# Mutations in an antibody Fv against a barstar domain protein

The target was a barstar (barnase inhibitor) domain-containing protein from Betaproteobacteria.

Target sequence: MRTESPMKNAIHSFKTESTLTLDLKGVRSKKALMEALGTSLKLPKHYGQNWDAFADCVMDADWAKAAGYTVLVLDSAAAQKRFGEDWDTLTDILEEACDWWGERDKAFHVVMA

Starting Fv, numbered sequentially along each chain: VH: QVQLQESGPGLVKPSETLSLTCTVSGFSVRIGYWHWVRQAPGKGLEWLGVIFVRRPTKYNTPFTSRLTISVDTSKNQFSLKLSSVTAADTAVYYCARFSRQNRTHWGQGTLVTVSS VL: EIVLTQSPDFQSVTPKEKVTITCRASQSVGSYLHWYQQKPDQSPKLLIKHASTLESGIPSRFSGSGSGTDFTLTINSLEAEDAATYYCQQYQSYPVTFGQGTKLEIK

A model of the two together, with the target as the first chain:
């Protein structure tokens, strides 16, 4: 269930086994973005650095060995403006991954900051 | 830039199957959510269903027995088949991409008339 | 299924007047609501995304507000080219649903 209500000021804990940080500060080209995705999300070495490859990797049981994931995306407002259509593609894939893992009873959270 | 274009016959006989294809350019059909929406003349917009490559297709309830949506990743296309059509199925049919991240793309629509 | 009910169904409006169209959802959709403009023989055109964000290229006289179940599209100082049918759309949950439409005509 998605909600638009702001979180209350509090200590929040996510019970996920892995936290991955995608820091987009200073990432200014599509090539740099594809490299950051591979490094920050610990994608396998065969990751082909394109959107289809990214989608396949983040929805692959061989990648998702942890019981659950939290993906923190930093500098997201600026990245949205900077990347335009590529930002839309990234977030569509992350949304699809949330749905995909949810159907398989694995926590998968994406936090935009 | 993502572009969607519907194609298929504009006239279908009653009881036959309506078949349409949406060609997607500028974006991989393997990513995201691909929708069919229709609009009967003078009426509102009616959502038919959605396909995504990695999950089961979802159909609007009135159409679950007659509607099939499919995807051909090699041609970057997705398609609609609506069986046993009647005059009530006469409409402009749109393919569309609705991202929950606030992007939408619509085809220009194609009129399909069901008539003997 | 989330039913979207628009008000009014039809309105005849004098140019330069303010127009308000409402959309009420049968259950919360958060801010996952779009507003479209549709002119005859055209596909729907996105005006307002995510309840209140103006789509690029849309004149600033259009604005959207609301969250949860009650949403409003406002046209400040209506222009002749704004004669069209307007739809709200929720994308919070499947099935995707649309309001029944609001037709605006110019007096």
């Amino acid at each position: 269930m998605r909600t638009e209500s702001p979180m209350k000021n509090a200590i929040h804990s996510f019970k996920t086994e892995s936290t991955l940080t995608l820091d987009l500060k200073g990432v200014r080209s599509k090539k740099a973005l594809m490299e950051a995705l591979g490094t920050s999300l610990k994608l396998p070495k065969h990751y082909g650095q394109n959107w289809d490859a990214f989608a396949d990797c983040v929805m692959d049981a061989d990648w998702a060995k942890a019981a659950g994931y939290t993906v923190l995306v930093l500098d997201s407002a600026a990245a949205q403006k900077r990347f335009g259509e590529d930002w839309d593609t990234l977030t569509d894939i992350l949304e699809e991954a949330c749905d995909w893992w949810g159907e398989r009873d694995k926590a998968f959270h994406v936090v935009m900051a | 830039q993502v572009q969607l274009q519907e194609s298929g016959p504009g006239l279908v006989k009653p009881s036959e199957t309506l078949s349409l294809t949406c060609t997607v350019s500028g974006f991989s059909v393997r990513i995201g959510y691909w929708h069919w929406v229709r609009q009967a003349p003078g009426k509102g917009l009616e959502w038919l269903g959605v396909i995504f490559v990695r999950r089961p297709t979802k159909y609007n309830t009135p159409f679950t027995s007659r509607l099939t949506i499919s995807v051909d990743t090699s041609k970057n296309q997705f398609s609609l088949k609506l069986s046993s059509v009647t005059a009530a199925d006469t409409a402009v049919y749109y393919c569309a991409r609705f991202s929950r991240q606030n992007r939408t793309h619509w085809g220009q629509g194609t009129l399909v008339t069901v008539s003997s | 299924e989330i039913v979207l009910t628009q008000s009014p169904d039809f309105q005849s409006v004098t140019p330069k007047e303010k127009v308000t169209i409402t959309c009420r959802a049968s259950q919360s959709v958060g801010s996952y609501l779009h507003w479209y403009q549709q002119k005859p023989d055209q596909s729907p055109k996105l005006l307002i995304k995510h309840a209140s964000t103006l789509e690029s290229g849309i004149p600033s006289r259009f604005s959207g507000s609301g969250s949860g179940t009650d949403f409003t599209l406002t046209i400040n100082s209506l222009e002749a080219e704004d004669a069209a049918t307007y739809y709200c759309q929720q994308y919070q949950s499947y099935p995707v649903t649309f309001g029944q439409g609001t037709k605006l005509e110019i007096k």

Nothing was measured in the laboratory: all structures and outcomes were computed predictions.

## Trial 1: VH R54H

In the VH R54H variant, the predicted bond with the target was far weaker than in the parent sequence, here the starting design. This CDR-H2 arginine had formed salt bridges with target D56 and E96 while lying against A55, M59 and W100. The variant could not be placed reliably on the target. Histidine, shorter and mostly uncharged, probably could not span the same site.

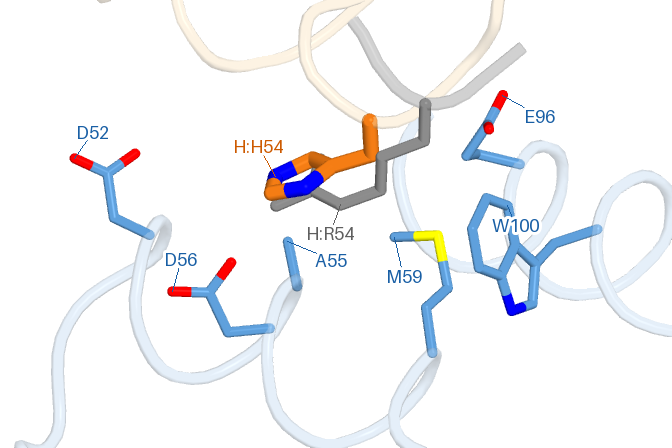
VH R54H is shown near target D56, M59, E96 and W100, with the old side chain gray, the new one orange and target residues blue. The close-ups each come from a single predicted structure, whose polar contacts are dashed; the discussion ignores those that don't recur across predictions.

## Trial 2: VH R54Q

Carrying VH R54Q, the binder was predicted to be greatly impaired in binding relative to the parent sequence. Again no dependable complex emerged. Glutamine is flexible and polar but cannot form salt bridges, which suggested that hydrogen bonding alone was no substitute for arginine's charge and reach.

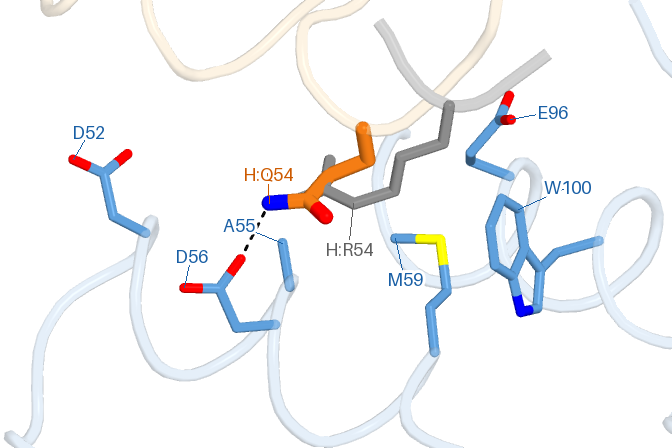
VH R54Q is shown with target A55, D56, M59, E96 and W100.

## Trial 3: VH R100D

Set against the parent sequence, the mutation VH R100D gave far worse predicted binding. The CDR-H3 arginine had rested against target E95 and paired with its charge, despite the nearby positive charge of target R2. The variant's placement was uncertain, but an aspartate would plausibly have turned that attraction into repulsion.

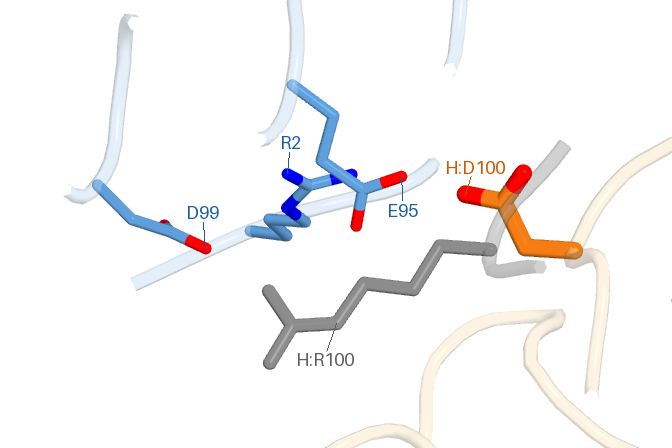
VH R100D is overlaid on the parent's pose beside target R2, E95 and D99.

## Trial 4: VH R100Y

In the VH R100Y variant, the modelled bond with the target was weaker than in the parent sequence. Tyrosine's contacts could not be assigned with confidence. The loss was smaller than with aspartate, as expected if removing a useful positive charge cost less than reversing it. The starting design remained the parent sequence.

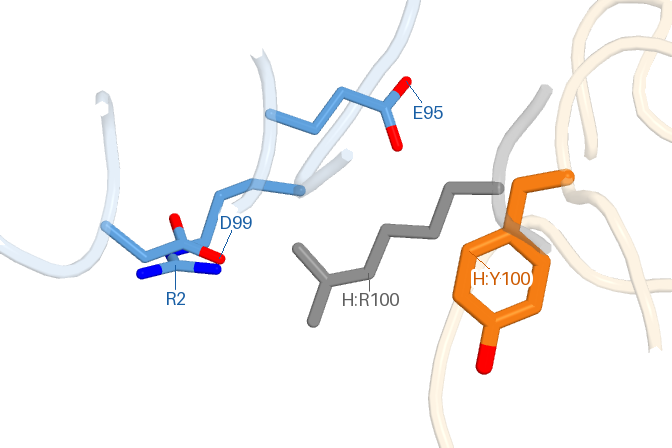
VH R100Y is shown with target R2, E95 and D99.

## Trial 5: VH F52N

Carrying VH F52N, the binder showed improved predicted binding relative to the parent sequence. The CDR-H2 phenylalanine had made no consistent contact with the target, whereas asparagine formed a hydrogen bond to target E96. A small amide apparently suited this carboxylate better than an aromatic ring did. The mutation was carried forward.

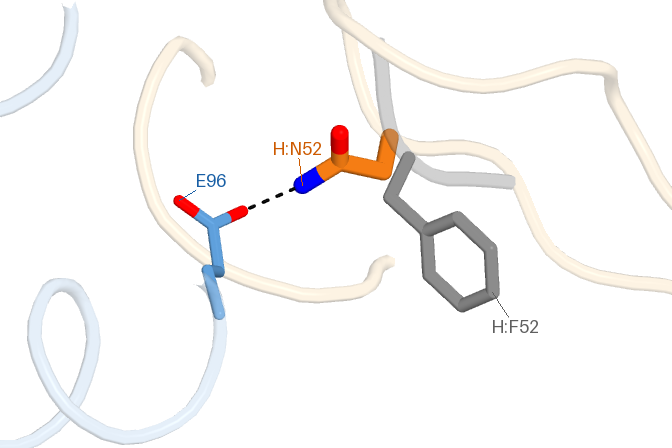
VH F52N is shown beside target E96.

## Trial 6: VH G26L, N52P and R54K

Compared with the parent sequence, the combination VH G26L, N52P and R54K was computed to bind far worse. VH G26 in CDR-H1 had only grazed target E85, but VH N52 had hydrogen bonded to target E96, and VH R54 had bridged target D56 and E96. No reliable pose was obtained. Proline lacks asparagine's amide and restricts the backbone, while lysine keeps arginine's charge without its broad hydrogen-bonding group. Any of the three mutations could have contributed, and none was kept.

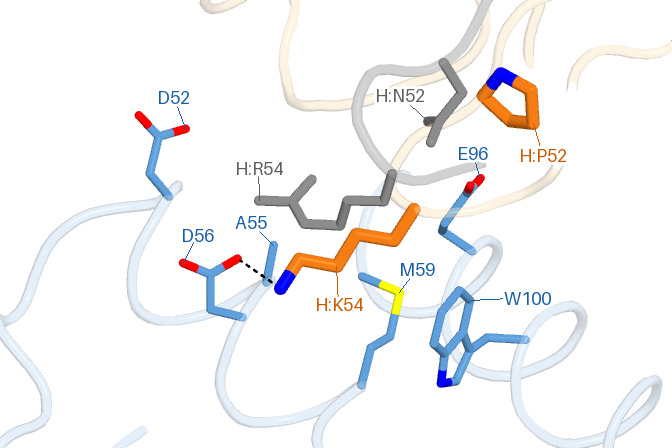
VH R54K and N52P are shown with target D56, M59, E96 and W100.

## Trial 7: VH S99G

In the VH S99G variant, the bond with the target was predicted to be weaker than in the parent sequence. This CDR-H3 serine had lightly touched target D92 and E95, and glycine kept only the faint E95 contact. So small a difference explained little, although the serine had hydrogen bonded to target D92 in the starting design, and glycine may also have loosened the loop. Serine stayed.

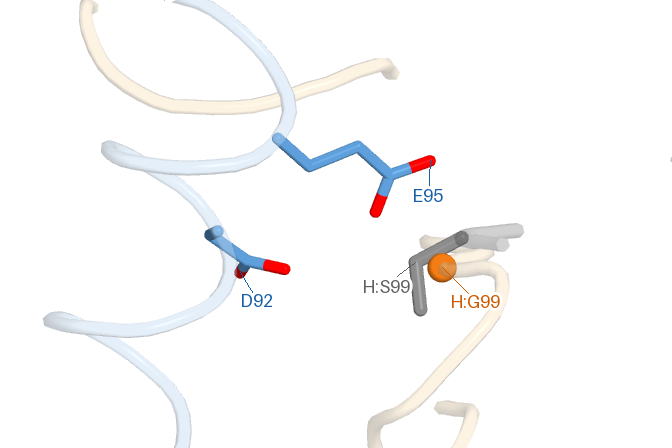
VH S99G is shown with target D92 and E95.

## Trial 8: VH R55M

Carrying VH R55M, the binder was greatly improved in predicted binding over the parent sequence. The CDR-H2 arginine had formed salt bridges with target D99 and E103 and leaned on W100. Methionine nestled against all three without any charge, while elsewhere VH I31 lost its contact with target T89. The tryptophan and the carbon portions of the two acids probably offered a good surface for a flexible nonpolar side chain, and exposed salt bridges often repay little of the cost of shedding water. The mutation joined the parent sequence.

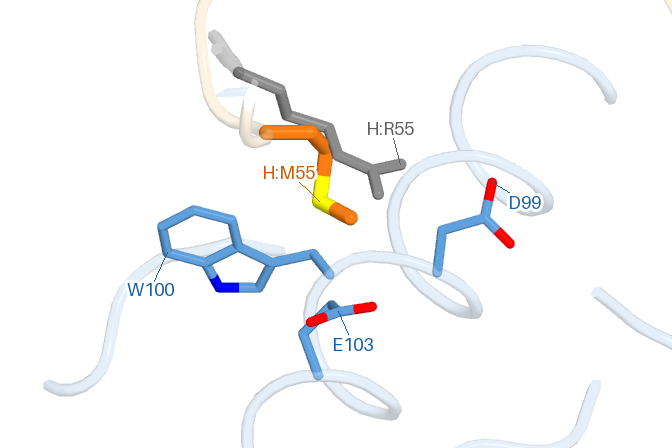
VH R55M is shown with target D99, W100 and E103.

## Trial 9: VH Q101D

Against the parent sequence, the mutation VH Q101D gave worse computed binding. Glutamine at this CDR-H3 position had merely brushed target R2 and E95. Aspartate placed a negative charge close to target E95, making repulsion the likely cause. The mutation was dropped.

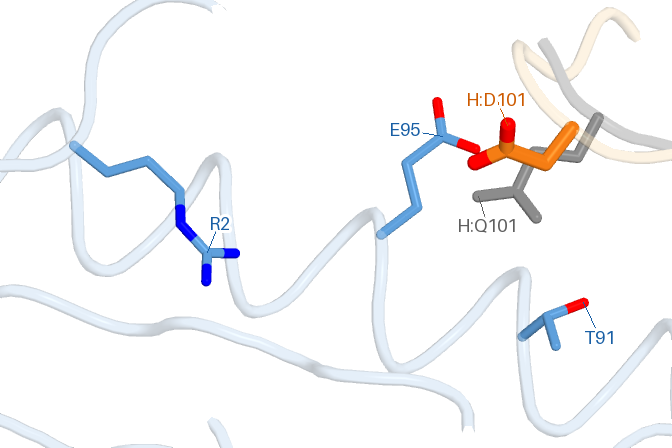
VH Q101D is shown with target R2, T91 and E95.

## Trial 10: VH I31G, VH N52F and VL S93N

In the variant with VH I31G, VH N52F and VL S93N, the predicted bond with the target was far weaker than in the parent sequence. VH I31 in CDR-H1 had packed against target W51 and I93, VH N52 had hydrogen bonded to target E96, and VL S93 in CDR-L3 had made no lasting contact. The new complex was too uncertain to interpret. Glycine removed a hydrophobic side chain and phenylalanine reversed trial 5, so both were plausible causes, but their shares could not be separated. The set was discarded.

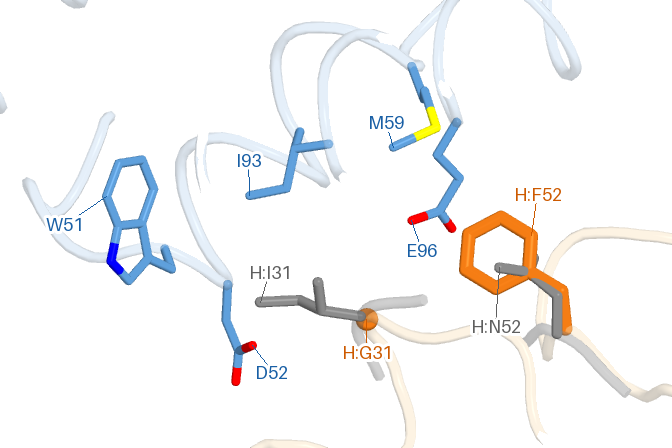
VH I31G and N52F are overlaid on the parent's pose near target W51, I93 and E96.

## Trial 11: VH Q101R, VH R103S and VL Y32N

Carrying VH Q101R, VH R103S and VL Y32N, the binder was predicted to bind better than the parent sequence. VH R101 formed a salt bridge with target E95, which glutamine had scarcely reached. VH R103 in CDR-H3 and VL Y32 in CDR-L1 had skimmed target E85 and R2, respectively, and their replacements made no steady contact.

Elsewhere, VH Q1 gained a hydrogen bond to target E85, VH N102 settled against target D92, and VH I31 replaced VH R30 in packing against target D52. The new salt bridge fitted the charge preference suggested by trial 9, although its contribution was not isolated. All three mutations were carried forward.

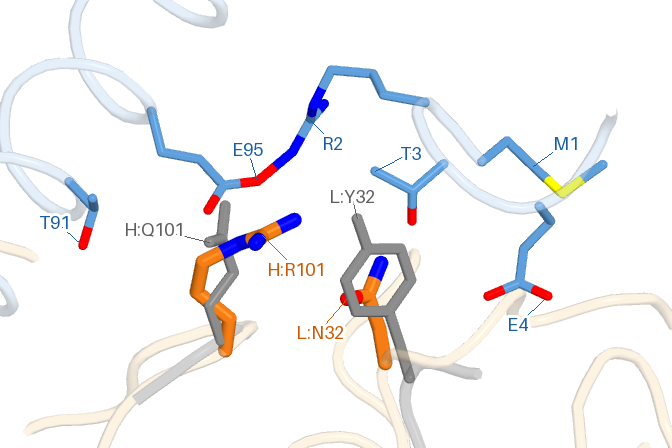
VH Q101R and VL Y32N are shown with target R2, E4, T91 and E95.

## Trial 12: VL S31H

Compared with the parent sequence, the mutation VL S31H gave roughly equivalent predicted binding. The CDR-L1 serine had made marginal contact with target E4, and histidine found no regular partner. VH R30 regained its packing against target D52, while VH Q1 lost its hydrogen bond to target E85. The mutated position seemed peripheral, and serine was retained.

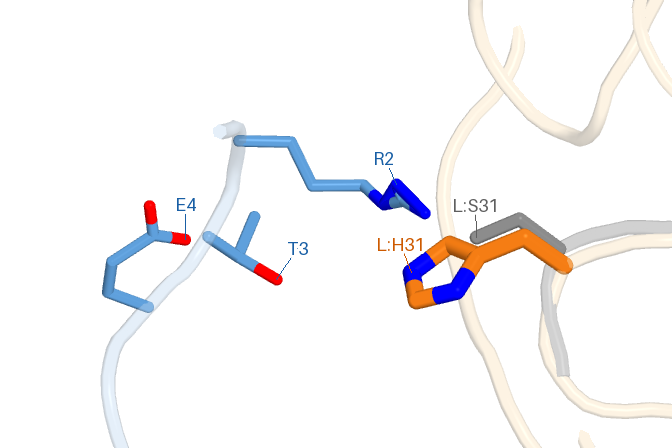
VL S31H is shown with target R2, T3 and E4.

## Trial 13: VH S28R, VH I31H and VL G30R

In the variant with VH S28R, VH I31H and VL G30R, the computed bond with the target was weaker than in the parent sequence. In CDR-H1, VH R28 replaced serine's hydrogen bond to target D52 with a salt bridge. VH H31 touched and hydrogen bonded to the same aspartate but gave up isoleucine's packing against target W51 and I93. VL R30 in CDR-L1, like the glycine before it, hardly reached target E4.

Contacts also disappeared between VH Q1 and target E85, VH F27 and target T89, and VH R54 and target A55. The added polar interactions apparently did not make up for the lost packing, and the parent sequence stood.

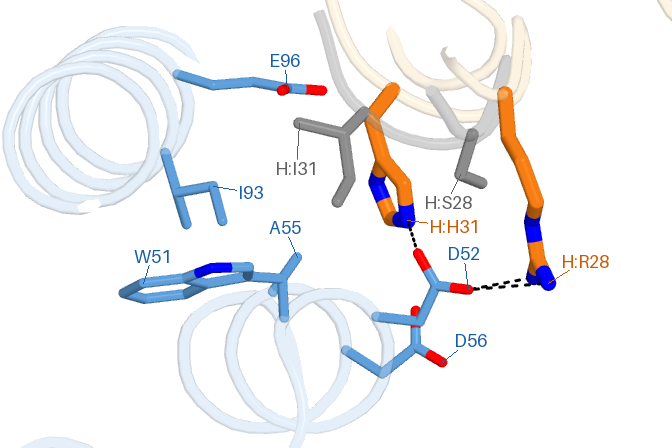
VH I31H and S28R are shown with target W51, D52, A55 and I93.

## Trial 14: VH R30Y, R101Q and N102L

Carrying VH R30Y, R101Q and N102L, the binder was impaired in modelled binding relative to the parent sequence. In CDR-H1, tyrosine exchanged salt bridges with target D52 and D56 for packing against both and a hydrogen bond to D56. In CDR-H3, glutamine lost the salt bridge to target E95, although VH R100 took over that pairing. Leucine made no stable contact where asparagine had hydrogen bonded to target T91, D92 and the backbone of D88. These polar losses together probably outweighed the gains, and none of the mutations was kept.

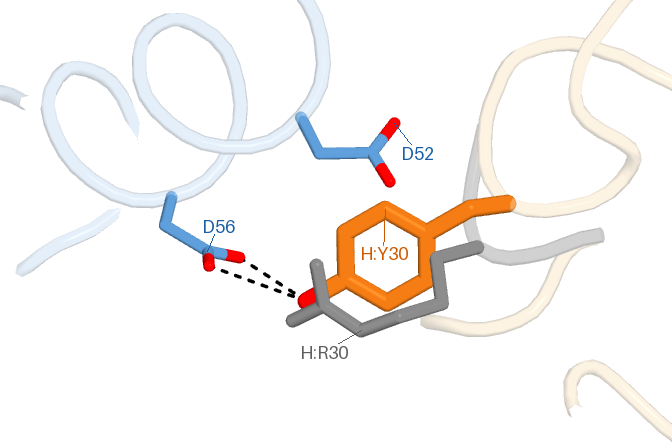
VH R30Y is shown with target D52 and D56.

## Trial 15: VH V29I, M55R and S99K

Set against the parent sequence, VH V29I, M55R and S99K together gave far worse predicted binding. Neither residue at VH position 29 in CDR-H1 steadily engaged the target. VH R55 restored the salt bridges to target D99 and E103, and VH K99 replaced serine's hydrogen bond to target D92 with a salt bridge and packing. Nearby, VH N102 lost its packing against target D88 and hydrogen bonded to it differently. Trial 8 made the loss of methionine a likely contributor, though the other mutations may also have mattered. The variant was set aside.

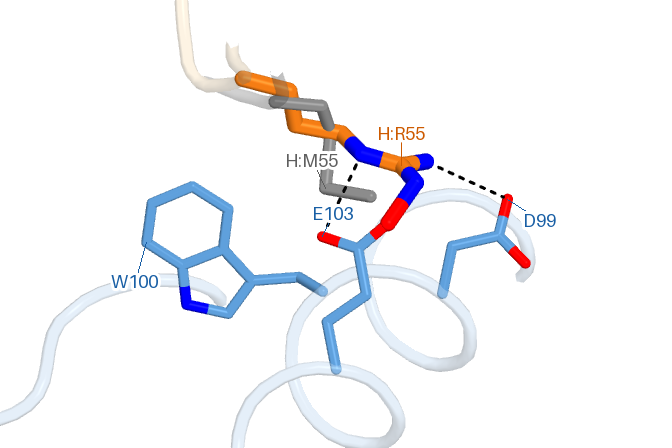
VH M55R is shown with target D99, W100 and E103.

## Trial 16: VL N32F

In the VL N32F variant, the bond with the target was predicted to be about as strong as in the parent sequence. Phenylalanine lay against target E4, where asparagine had made no persistent contact. VH R30 gained packing against target D52, and VH N102 lost packing against target D92. An extra contact near the target's N terminus seemed to offer little, and the mutation was not adopted.

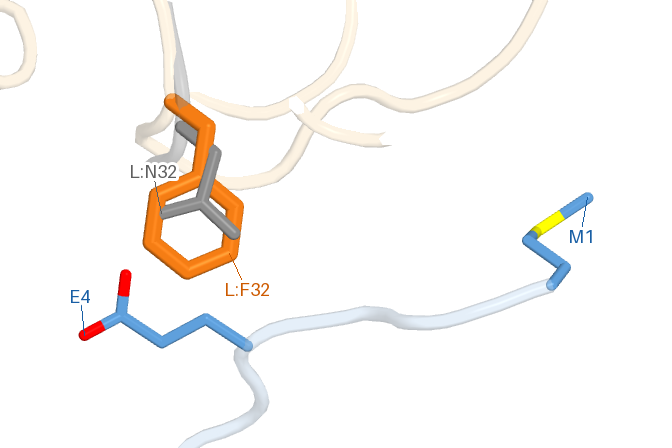
VL N32F is shown with target M1 and E4.

## Trial 17: VH Y33V

Carrying VH Y33V, the binder was expected to bind less well than the parent sequence. The CDR-H1 tyrosine had rested on target E96 and hydrogen bonded to D99, whereas valine only grazed E96. VH S28 also lost its hydrogen bond to target D52. Salt bridges appeared from VH R54 to target D52 and from VH K58 to target E103, but apparently did not compensate for the missing ring and hydroxyl. Tyrosine was retained.

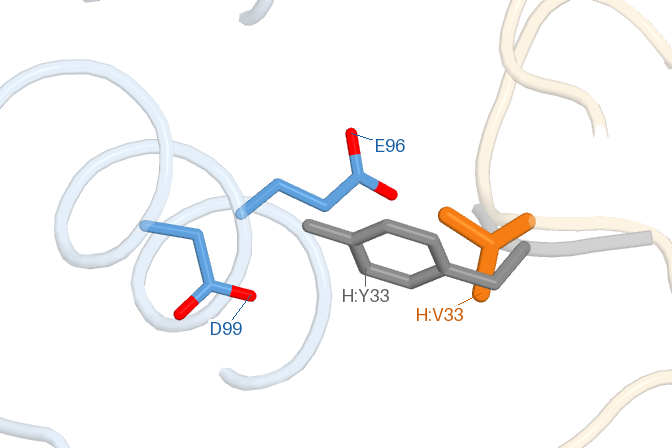
VH Y33V is shown with target E96 and D99.

## The resulting design

The best design of the series was that of trial 11, which carried VH F52N, R55M, Q101R and R103S together with VL Y32N. It was predicted to bind far better than the starting design, and its interface was modelled with confidence.

Its sequence was: VH: QVQLQESGPGLVKPSETLSLTCTVSGFSVRIGYWHWVRQAPGKGLEWLGVINVRMPTKYNTPFTSRLTISVDTSKNQFSLKLSSVTAADTAVYYCARFSRRNSTHWGQGTLVTVSS VL: EIVLTQSPDFQSVTPKEKVTITCRASQSVGSNLHWYQQKPDQSPKLLIKHASTLESGIPSRFSGSGSGTDFTLTINSLEAEDAATYYCQQYQSYPVTFGQGTKLEIK

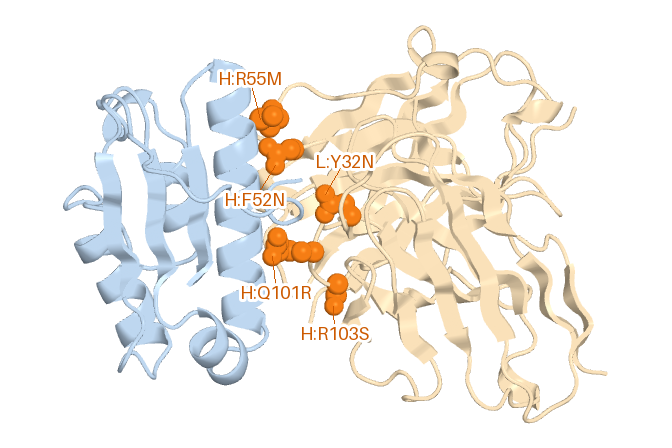
The whole complex is shown with the target pale blue, the binder pale orange and the side chains that differ from the start as orange spheres.

## What the predictions favored

The predictions favored a binder that met the target's acidic helices through VH, with positive charge at selected positions. VH R54, paired with target D56 and lying across A55, M59 and W100, tolerated neither single replacement, and nor did VH R100 beside target E95 and D99. Further arginines joined VH position 30 to target D52 and D56, VH position 97 to target D92, and VH position 101 to target E95, although their individual worth was not tested.

Between these charges, neutral hydrogen-bonding side chains were preferred: VH N52 for target E96, VH Y33 for target D99, VH S99 for target D92, and probably VH N102 for target D88, T91 and D92. Nonpolar packing was favored at VH M55, beside target W100, and probably at VH I31, against target W51 and I93.

The changes to avoid were acidic residues near target E95, truncation of VH Y33 or S99, and arginine at VH position 55, where methionine did far better despite forming no salt bridge. Single VL mutations near the target's N terminus made little predicted difference.